User: The target is DNA polymerase subunit beta from Cyanophyceae: MNLELLKEKREEIINIASKHGAYNVRVFGSVARGEADEKSDIDFLIDYDINEITPWFPVRLIRELENLLGKKVDVVTVNGLKQRIKERVLQEAINL

The starting minibinder is: SFAEMLQELIDALKWLIGTEEAEMRLKRDAKALRKIAKRSKHRKELLEIAKAIEKMIEKGEVNKKGIEKVIKLAEKFHKEVKKEEQ

Predicted starting complex, target first:
Amino acid sequence: MNLELLKEKREEIINIASKHGAYNVRVFGSVARGEADEKSDIDFLIDYDINEITPWFPVRLIRELENLLGKKVDVVTVNGLKQRIKERVLQEAINL
Amino acid sequence: SFAEMLQELIDALKWLIGTEEAEMRLKRDAKALRKIAKRSKHRKELLEIAKAIEKMIEKGEVNKKGIEKVIKLAEKFHKEVKKEEQ
Repeated sequence: MNLELLKEKREEIINIASKHGAYNVRVFGSVARGEADEKSDIDFLIDYDINEITPWFPVRLIRELENLLGKKVDVVTVNGLKQRIKERVLQEAINL
Repeated sequence: SFAEMLQELIDALKWLIGTEEAEMRLKRDAKALRKIAKRSKHRKELLEIAKAIEKMIEKGEVNKKGIEKVIKLAEKFHKEVKKEEQ
């Protein structure tokens, strides 16, 4: 999965995220750096509204994205980033 | 299925370890558990998990060890329910 293919599904990804109370969907990691291969996970960086999230958040969001994309998906929030990598992730993150 | 929901809950609990909003998120999940329990044949298990979460919050034990205790409780029920659904 490369960034171009991911952007082709942008509307679907954003709609799934919104359904679960997530917004500001960004991609980071190997996909964002152009280093992804067929085994690479897709790393999403998101924000969420605590008043709009679904139960067991973000597990169902992850599952729906995995079903859409056919790849393993990780979902991370800015506050969930380890401090030592936070600056790097925020710099490399690409808005969908 | 109830087994799928328990696995989703276990995964969500693991995701919450170390997050700043864990307590608020756990409060919401406990409310969801109580709501589901009202009409579920698994009412006892759902309420026991919800009460464990609420007790952890009340004691100020929202940390890795506290959340892992709730995970173990949910894993116990998950194993029991999978045997019944086979």

Every structure and every verdict on binding here comes from a prediction of the interface, not from a measurement.

Binder I36, in helix 2, rests against target W56. Is there any binding penalty from I36V?

Model: None is predicted, and no bonus either. The shorter valine loses steady contact with W56, suggesting that this contact is dispensable. The starting design stays.

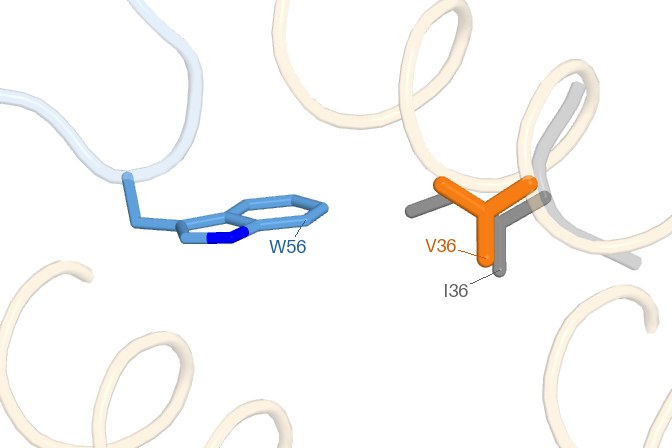
I36V beside target W56, with the old side chain gray, the new one orange and target residues blue. The close-ups each come from a single predicted structure, whose polar contacts are dashed; a bond that most other predictions lack is treated as absent in the text.

User: Binder E4, in helix 1, forms a salt bridge with target R63. Could E4F give a tighter hold?

Model: No, the modelled hold stays similar. Phenylalanine finds no lasting partner, so the lost bridge apparently contributes little.

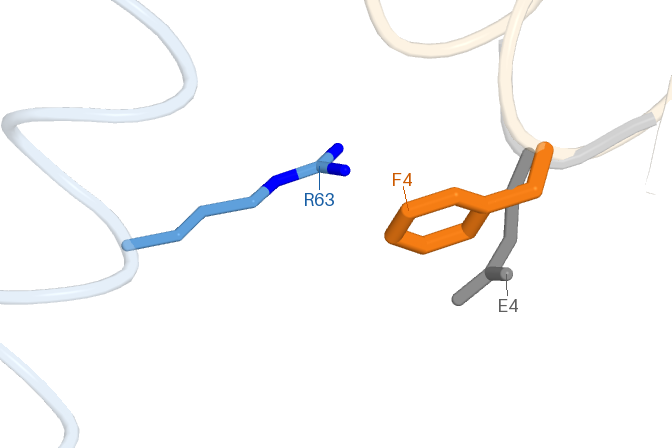
E4F beside target R63.

User: Binder E8, in helix 1, lies against target W56, V59 and R60, with salt bridges to R60 and R63. Does E8G reduce affinity?

Model: Yes, it reduces predicted affinity. Glycine only grazes target W56, V59 and R63. Lost packing and charge pairing probably hurt, and glycine may also loosen the helix.

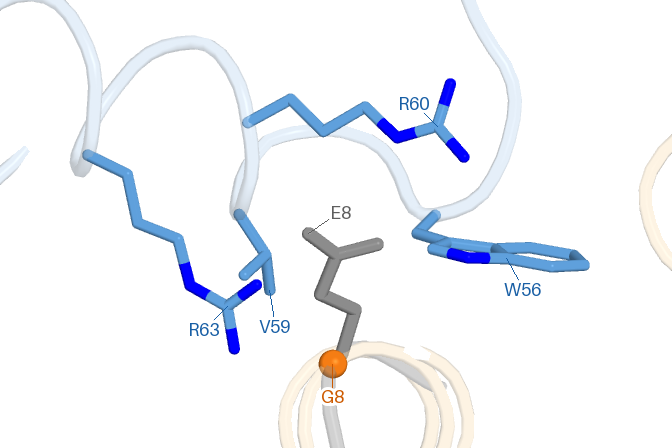
E8G with target W56, V59, R60 and R63.

User: Binder loop residue E21 hydrogen-bonds to target Y48. Is E21G affinity-enhancing, affinity-reducing or neutral?

Model: Neutral, as modelled. Glycine makes no steady contact, so this design seems able to spare that bond.

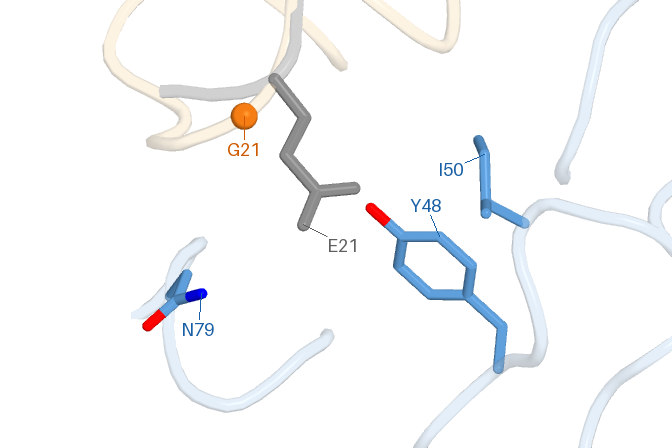
E21G with target Y48, I50 and N79.

User: Back at binder I36, which touches target W56, does I36L carry a binding penalty?

Model: Neither a penalty nor a bonus is predicted. Leucine loses that contact, and binder R28 loses its hydrogen bond to the backbone of target I53. Neither appears essential.

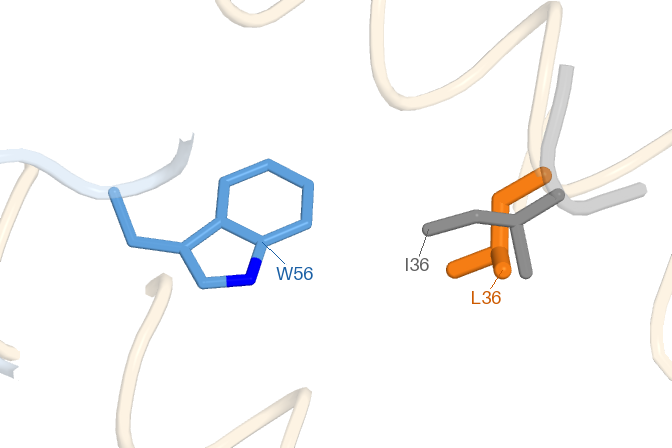
I36L beside target W56.

User: Binder R25, in helix 2, nestles against target Y48, I50, I53 and F57 and hydrogen-bonds to the F57 backbone. Could R25E tighten the hold?

Model: No, the predicted hold is far looser. This candidate cannot be placed reliably on the target, so its contacts are unknown. A plausible cause is that glutamate reverses the charge, has less reach and cannot donate arginine's hydrogen bond.

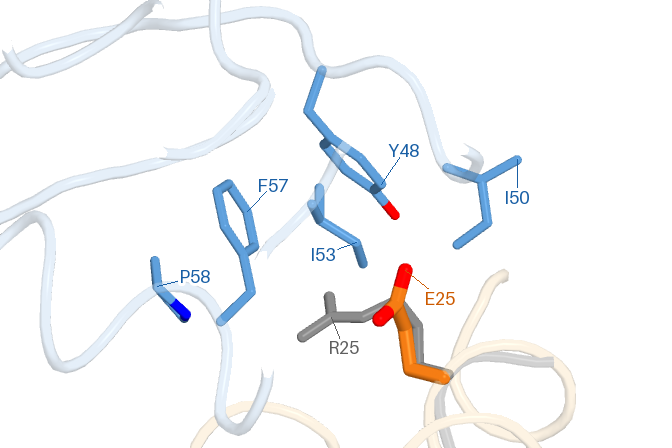
R25E laid onto the earlier design's pose, with target Y48, I50, I53, F57 and P58.

User: I36W enlarges the binder's isoleucine next to target W56. Does it reduce affinity?

Model: Yes, computed affinity falls. Tryptophan makes no steady target contact, but valine and leucine lose that contact harmlessly, so its bulk is the likelier problem.

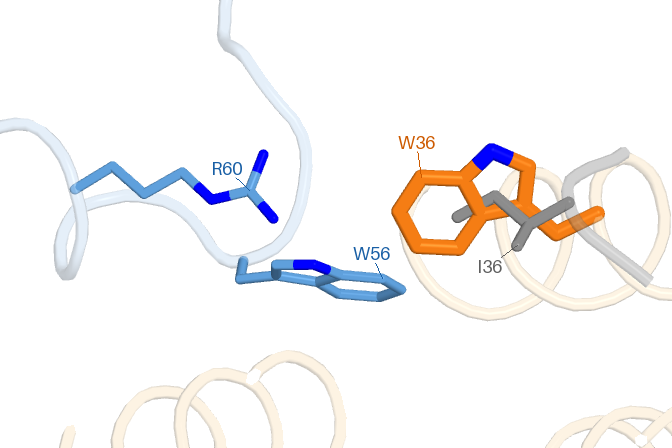
I36W with target W56 and R60.

User: E21H replaces the binder glutamate bonded to target Y48. How would you classify its effect on affinity?

Model: Neutral, by prediction. Histidine keeps the bond and touches target I50, which binder R28 stops packing against, while the backbone of binder E20 gains a bond to Y48. These shifts may balance out, and the starting design remains the best design so far.

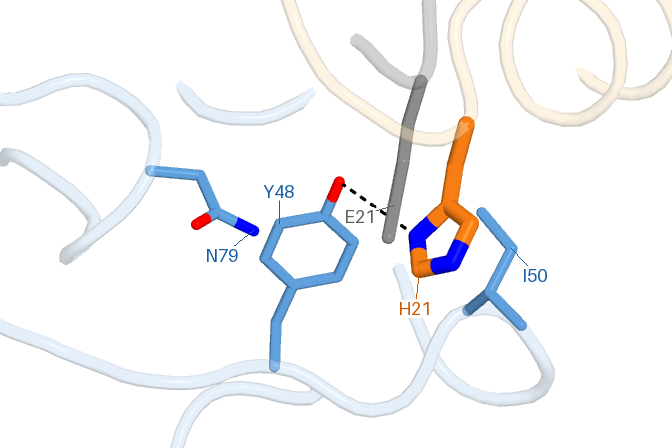
E21H with target Y48, I50 and N79.

User: Binder L9, in helix 1, presses against target W56. Any binding penalty from L9M?

Model: None; it's a predicted bonus, and L9M is carried forward. Methionine still meets W56, and its flexible chain may fit the ring better. The contacts alone don't explain the gain: binder M5 leaves W56, binder E8 loses its bridge to target R63, and binder R28 loses its bond to target I53.

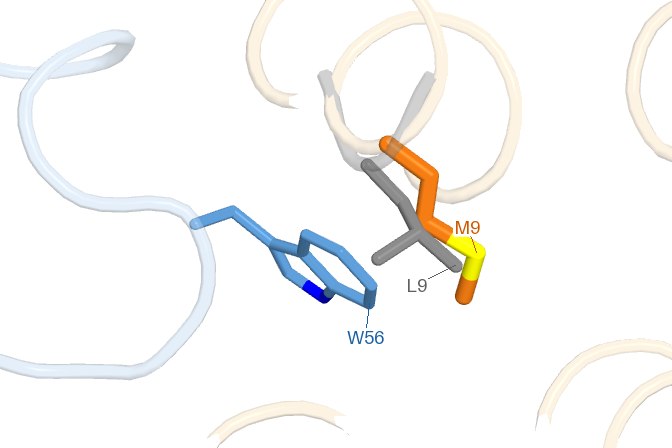
L9M beside target W56.

User: Binder Q7, in helix 1, just brushes target R63. Could adding Q7W give a tighter hold?

Model: No, a looser hold is expected. Tryptophan likewise only brushes R63, and binder D29 loses its hydrogen bond to the backbone of target W56. The large ring may disturb the fit while adding no useful packing.

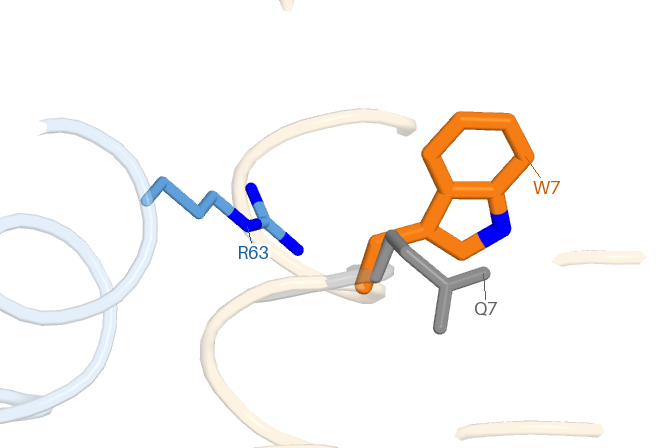
Q7W beside target R63.

User: In the best design so far, binder E21 both hydrogen-bonds to target Y48 and leans on it. Does E21N reduce affinity?

Model: Yes, it reduces modelled affinity. Asparagine scarcely reaches Y48, although binder M5 and R28 recover their contacts with target W56 and I53. Since glycine is tolerated in the starting design, this position may matter more once L9M is present.

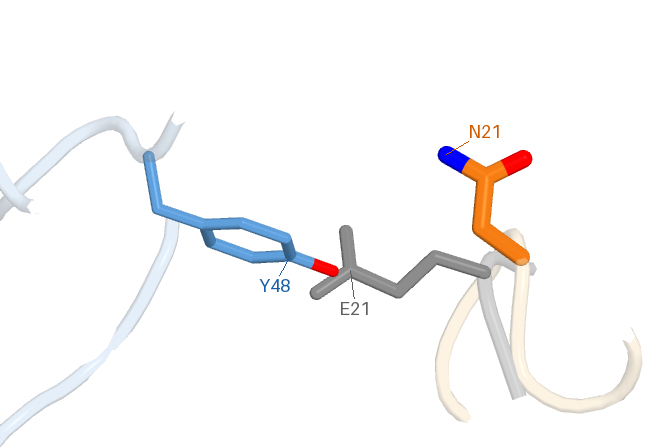
E21N beside target Y48, with the old binder laid onto the new pose.

User: Classify E21I, which puts a hydrophobic side chain at that same contact with target Y48.

Model: Strongly affinity-reducing, in the prediction. Isoleucine lies against target Y48 and I50 but cannot make the hydrogen bond. Despite some gains elsewhere, binder E8 loses packing against target W56 and R60, and binder D11 loses a salt bridge to target R63. The cost may come from this wider rearrangement.

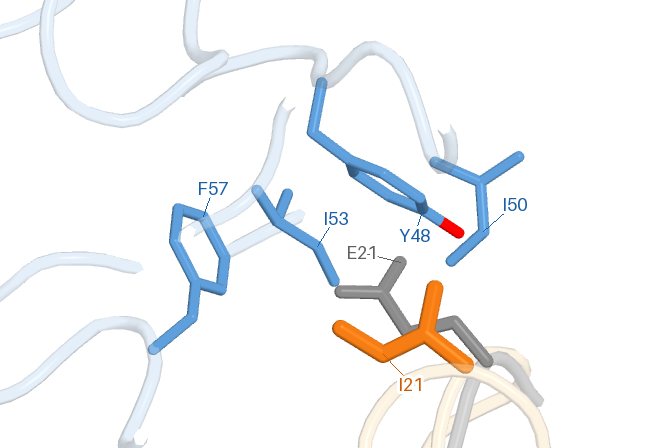
E21I with target Y48, I50, I53 and F57, the old binder laid onto the new pose.

User: Binder K35, in helix 2, has no stable contact with the target. Is there a binding penalty from K35R?

Model: None; the computed effect is a bonus, so K35R joins L9M. Arginine has no stable target contact either. Elsewhere, binder E20 settles against target G80 and K82, making a backbone-to-backbone hydrogen bond with G80, while binder R25 leaves target Y48. The benefit is probably indirect, perhaps through better seating of the binder's loop.

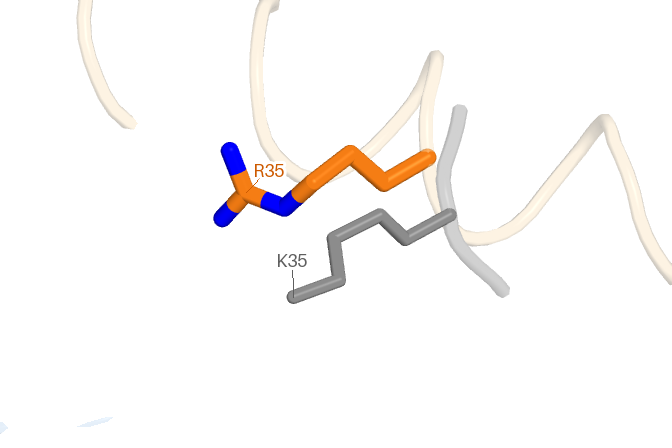
K35R, with no target residue close enough to be drawn.

User: Binder E21 now hydrogen-bonds to target Y48 and T77 and sits against Y48, N79 and G80. Could E21D strengthen the hold?

Model: No, the modelled hold is much looser. Aspartate keeps only the Y48 bond, and binder E20 loses contact with target K82. The charge is unchanged, so glutamate's extra length seems important with the loop seated this way.

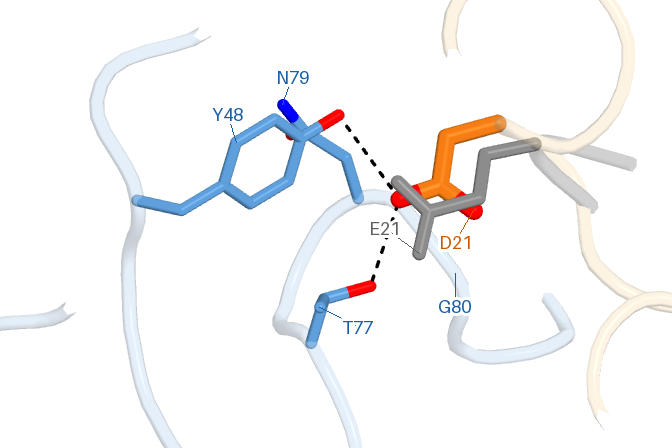
E21D with target Y48, T77, N79 and G80.

User: Binder E8 still meets target W56, V59 and R60, with a salt bridge to R60. Does E8P reduce affinity?

Model: Yes, predicted affinity drops sharply. Proline touches W56 and V59 but loses R60, and binder E20 comes away from target G80 and K82. As with glycine, the missing bridge and a destabilized helix are likely causes.

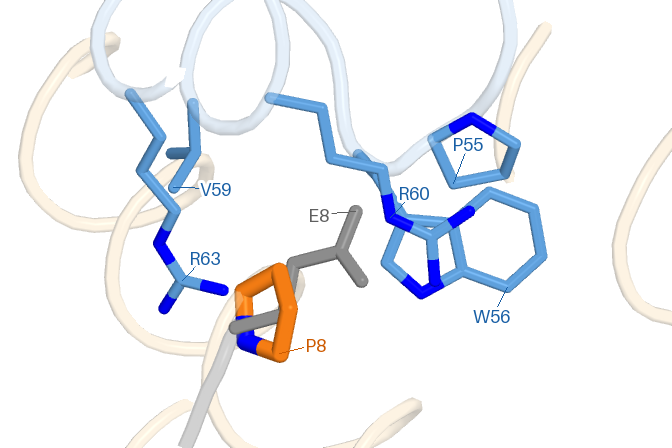
E8P with target P55, W56, V59, R60 and R63.

User: Binder R25 currently touches target I53 and F57 and bonds to the F57 backbone. Is R25P enhancing, reducing or neutral for affinity?

Model: Affinity-reducing, as computed. Proline contacts target I50 and I53 without the F57 bond, and among other shifts, binder E20 leaves target G80. Neither proline nor glutamate can donate arginine's hydrogen bond, which suggests that it matters.

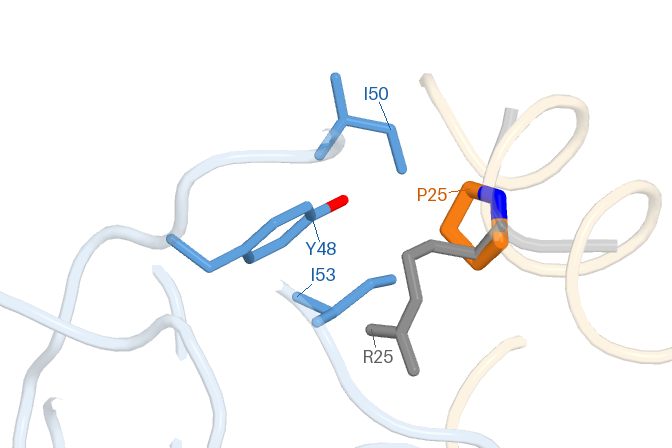
R25P with target Y48, I50 and I53, the old binder laid onto the new pose.

User: Binder W15, in helix 1, rests on target P58 and T77 and hydrogen-bonds to the V75 backbone. Any binding penalty from W15V?

Model: Yes, a large predicted penalty. Valine only skims P58. Some contacts return elsewhere, but binder D11 loses target V59 and binder E20 loses target G80. This site probably needs tryptophan's broad ring, its NH donor or both.

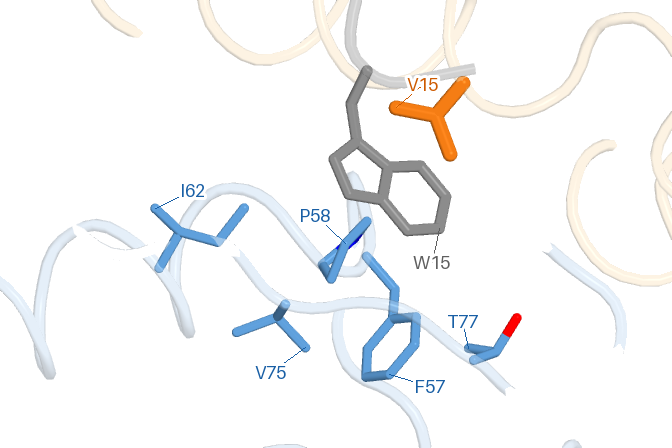
W15V with target F57, P58, I62, V75 and T77.

User: Binder M5, in helix 1, has no steady target contact in the best design so far. Could M5E give a tighter hold?

Model: No, the expected hold is looser. Glutamate finds no partner either, and binder E20 loses target G80 and K82, though binder R25 regains target Y48. Contacts at the changed position don't explain the result.

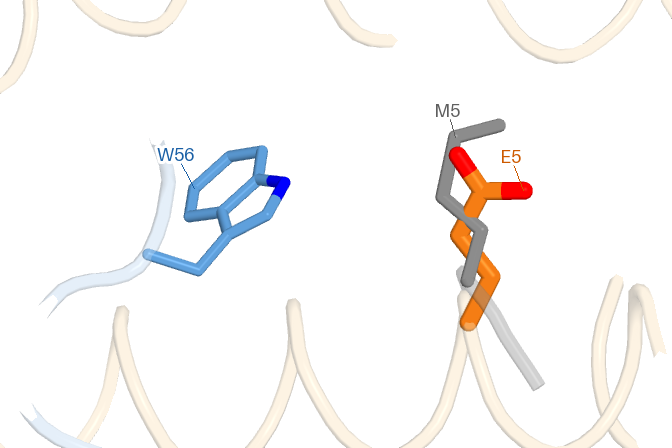
M5E beside target W56.

User: Binder D29, in helix 2, lies against target W56. Does D29Q reduce affinity?

Model: No, it raises predicted affinity, and the change is kept. Glutamine touches target P55 and W56 and hydrogen-bonds to the P55 backbone. Binder M5 returns to W56, while binder E21 loses target N79. Glutamine probably suits this spot because it reaches farther and, unlike aspartate, can donate to a backbone carbonyl.

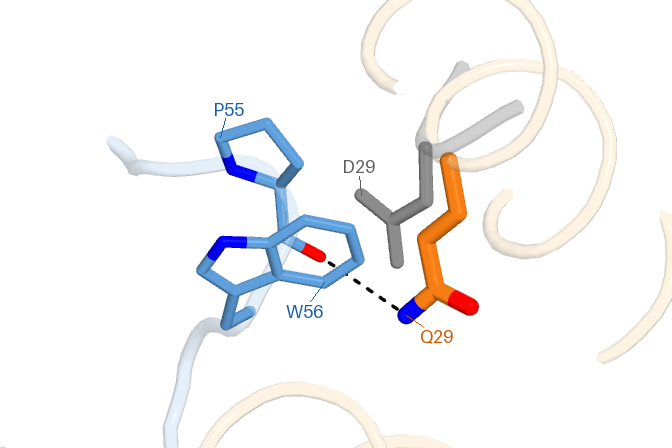
D29Q with target P55 and W56.

User: Which candidate is best overall?

Model: L9M/K35R/D29Q is predicted to bind far better than the starting design, with a confidently modelled interface. Its sequence is: SFAEMLQEMIDALKWLIGTEEAEMRLKRQAKALRRIAKRSKHRKELLEIAKAIEKMIEKGEVNKKGIEKVIKLAEKFHKEVKKEEQ

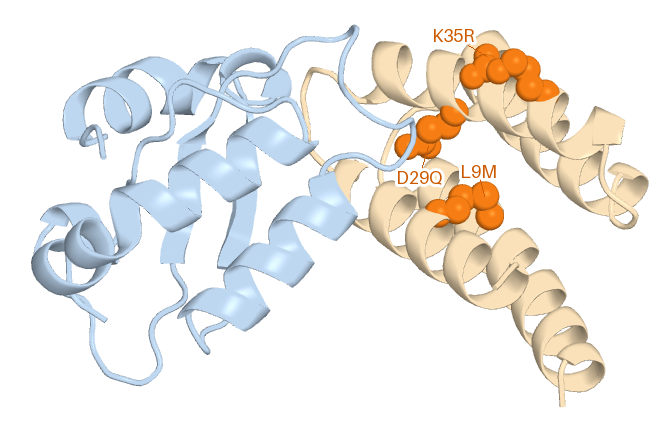
The whole final complex, with the target pale blue, the binder pale orange and side chains that differ from the start as orange spheres.

User: What does this target want from a binder?

Model: The predictions favor hydrophobic packing around target W56, supplied by binder M5, M9, A12 and L33. They also favor side chains that both pack and donate hydrogen bonds to the target's backbone: binder W15 to target V75, binder R25 to target F57, and binder Q29 to target P55.

Glutamate suits binder position 8, where it pairs with target R60, and position 21, where it reaches target Y48 and T77 once the loop sits against target G80. Arginine at binder position 35 seems to help indirectly.

Binder positions 4 and 36 tolerate some change, but the predictions argue against tryptophan at 7 or 36, glutamate at 5 or 25, glycine at 8, proline at 8 or 25, and valine at 15. In the improved designs, they also disfavor shorter or hydrophobic replacements for binder E21.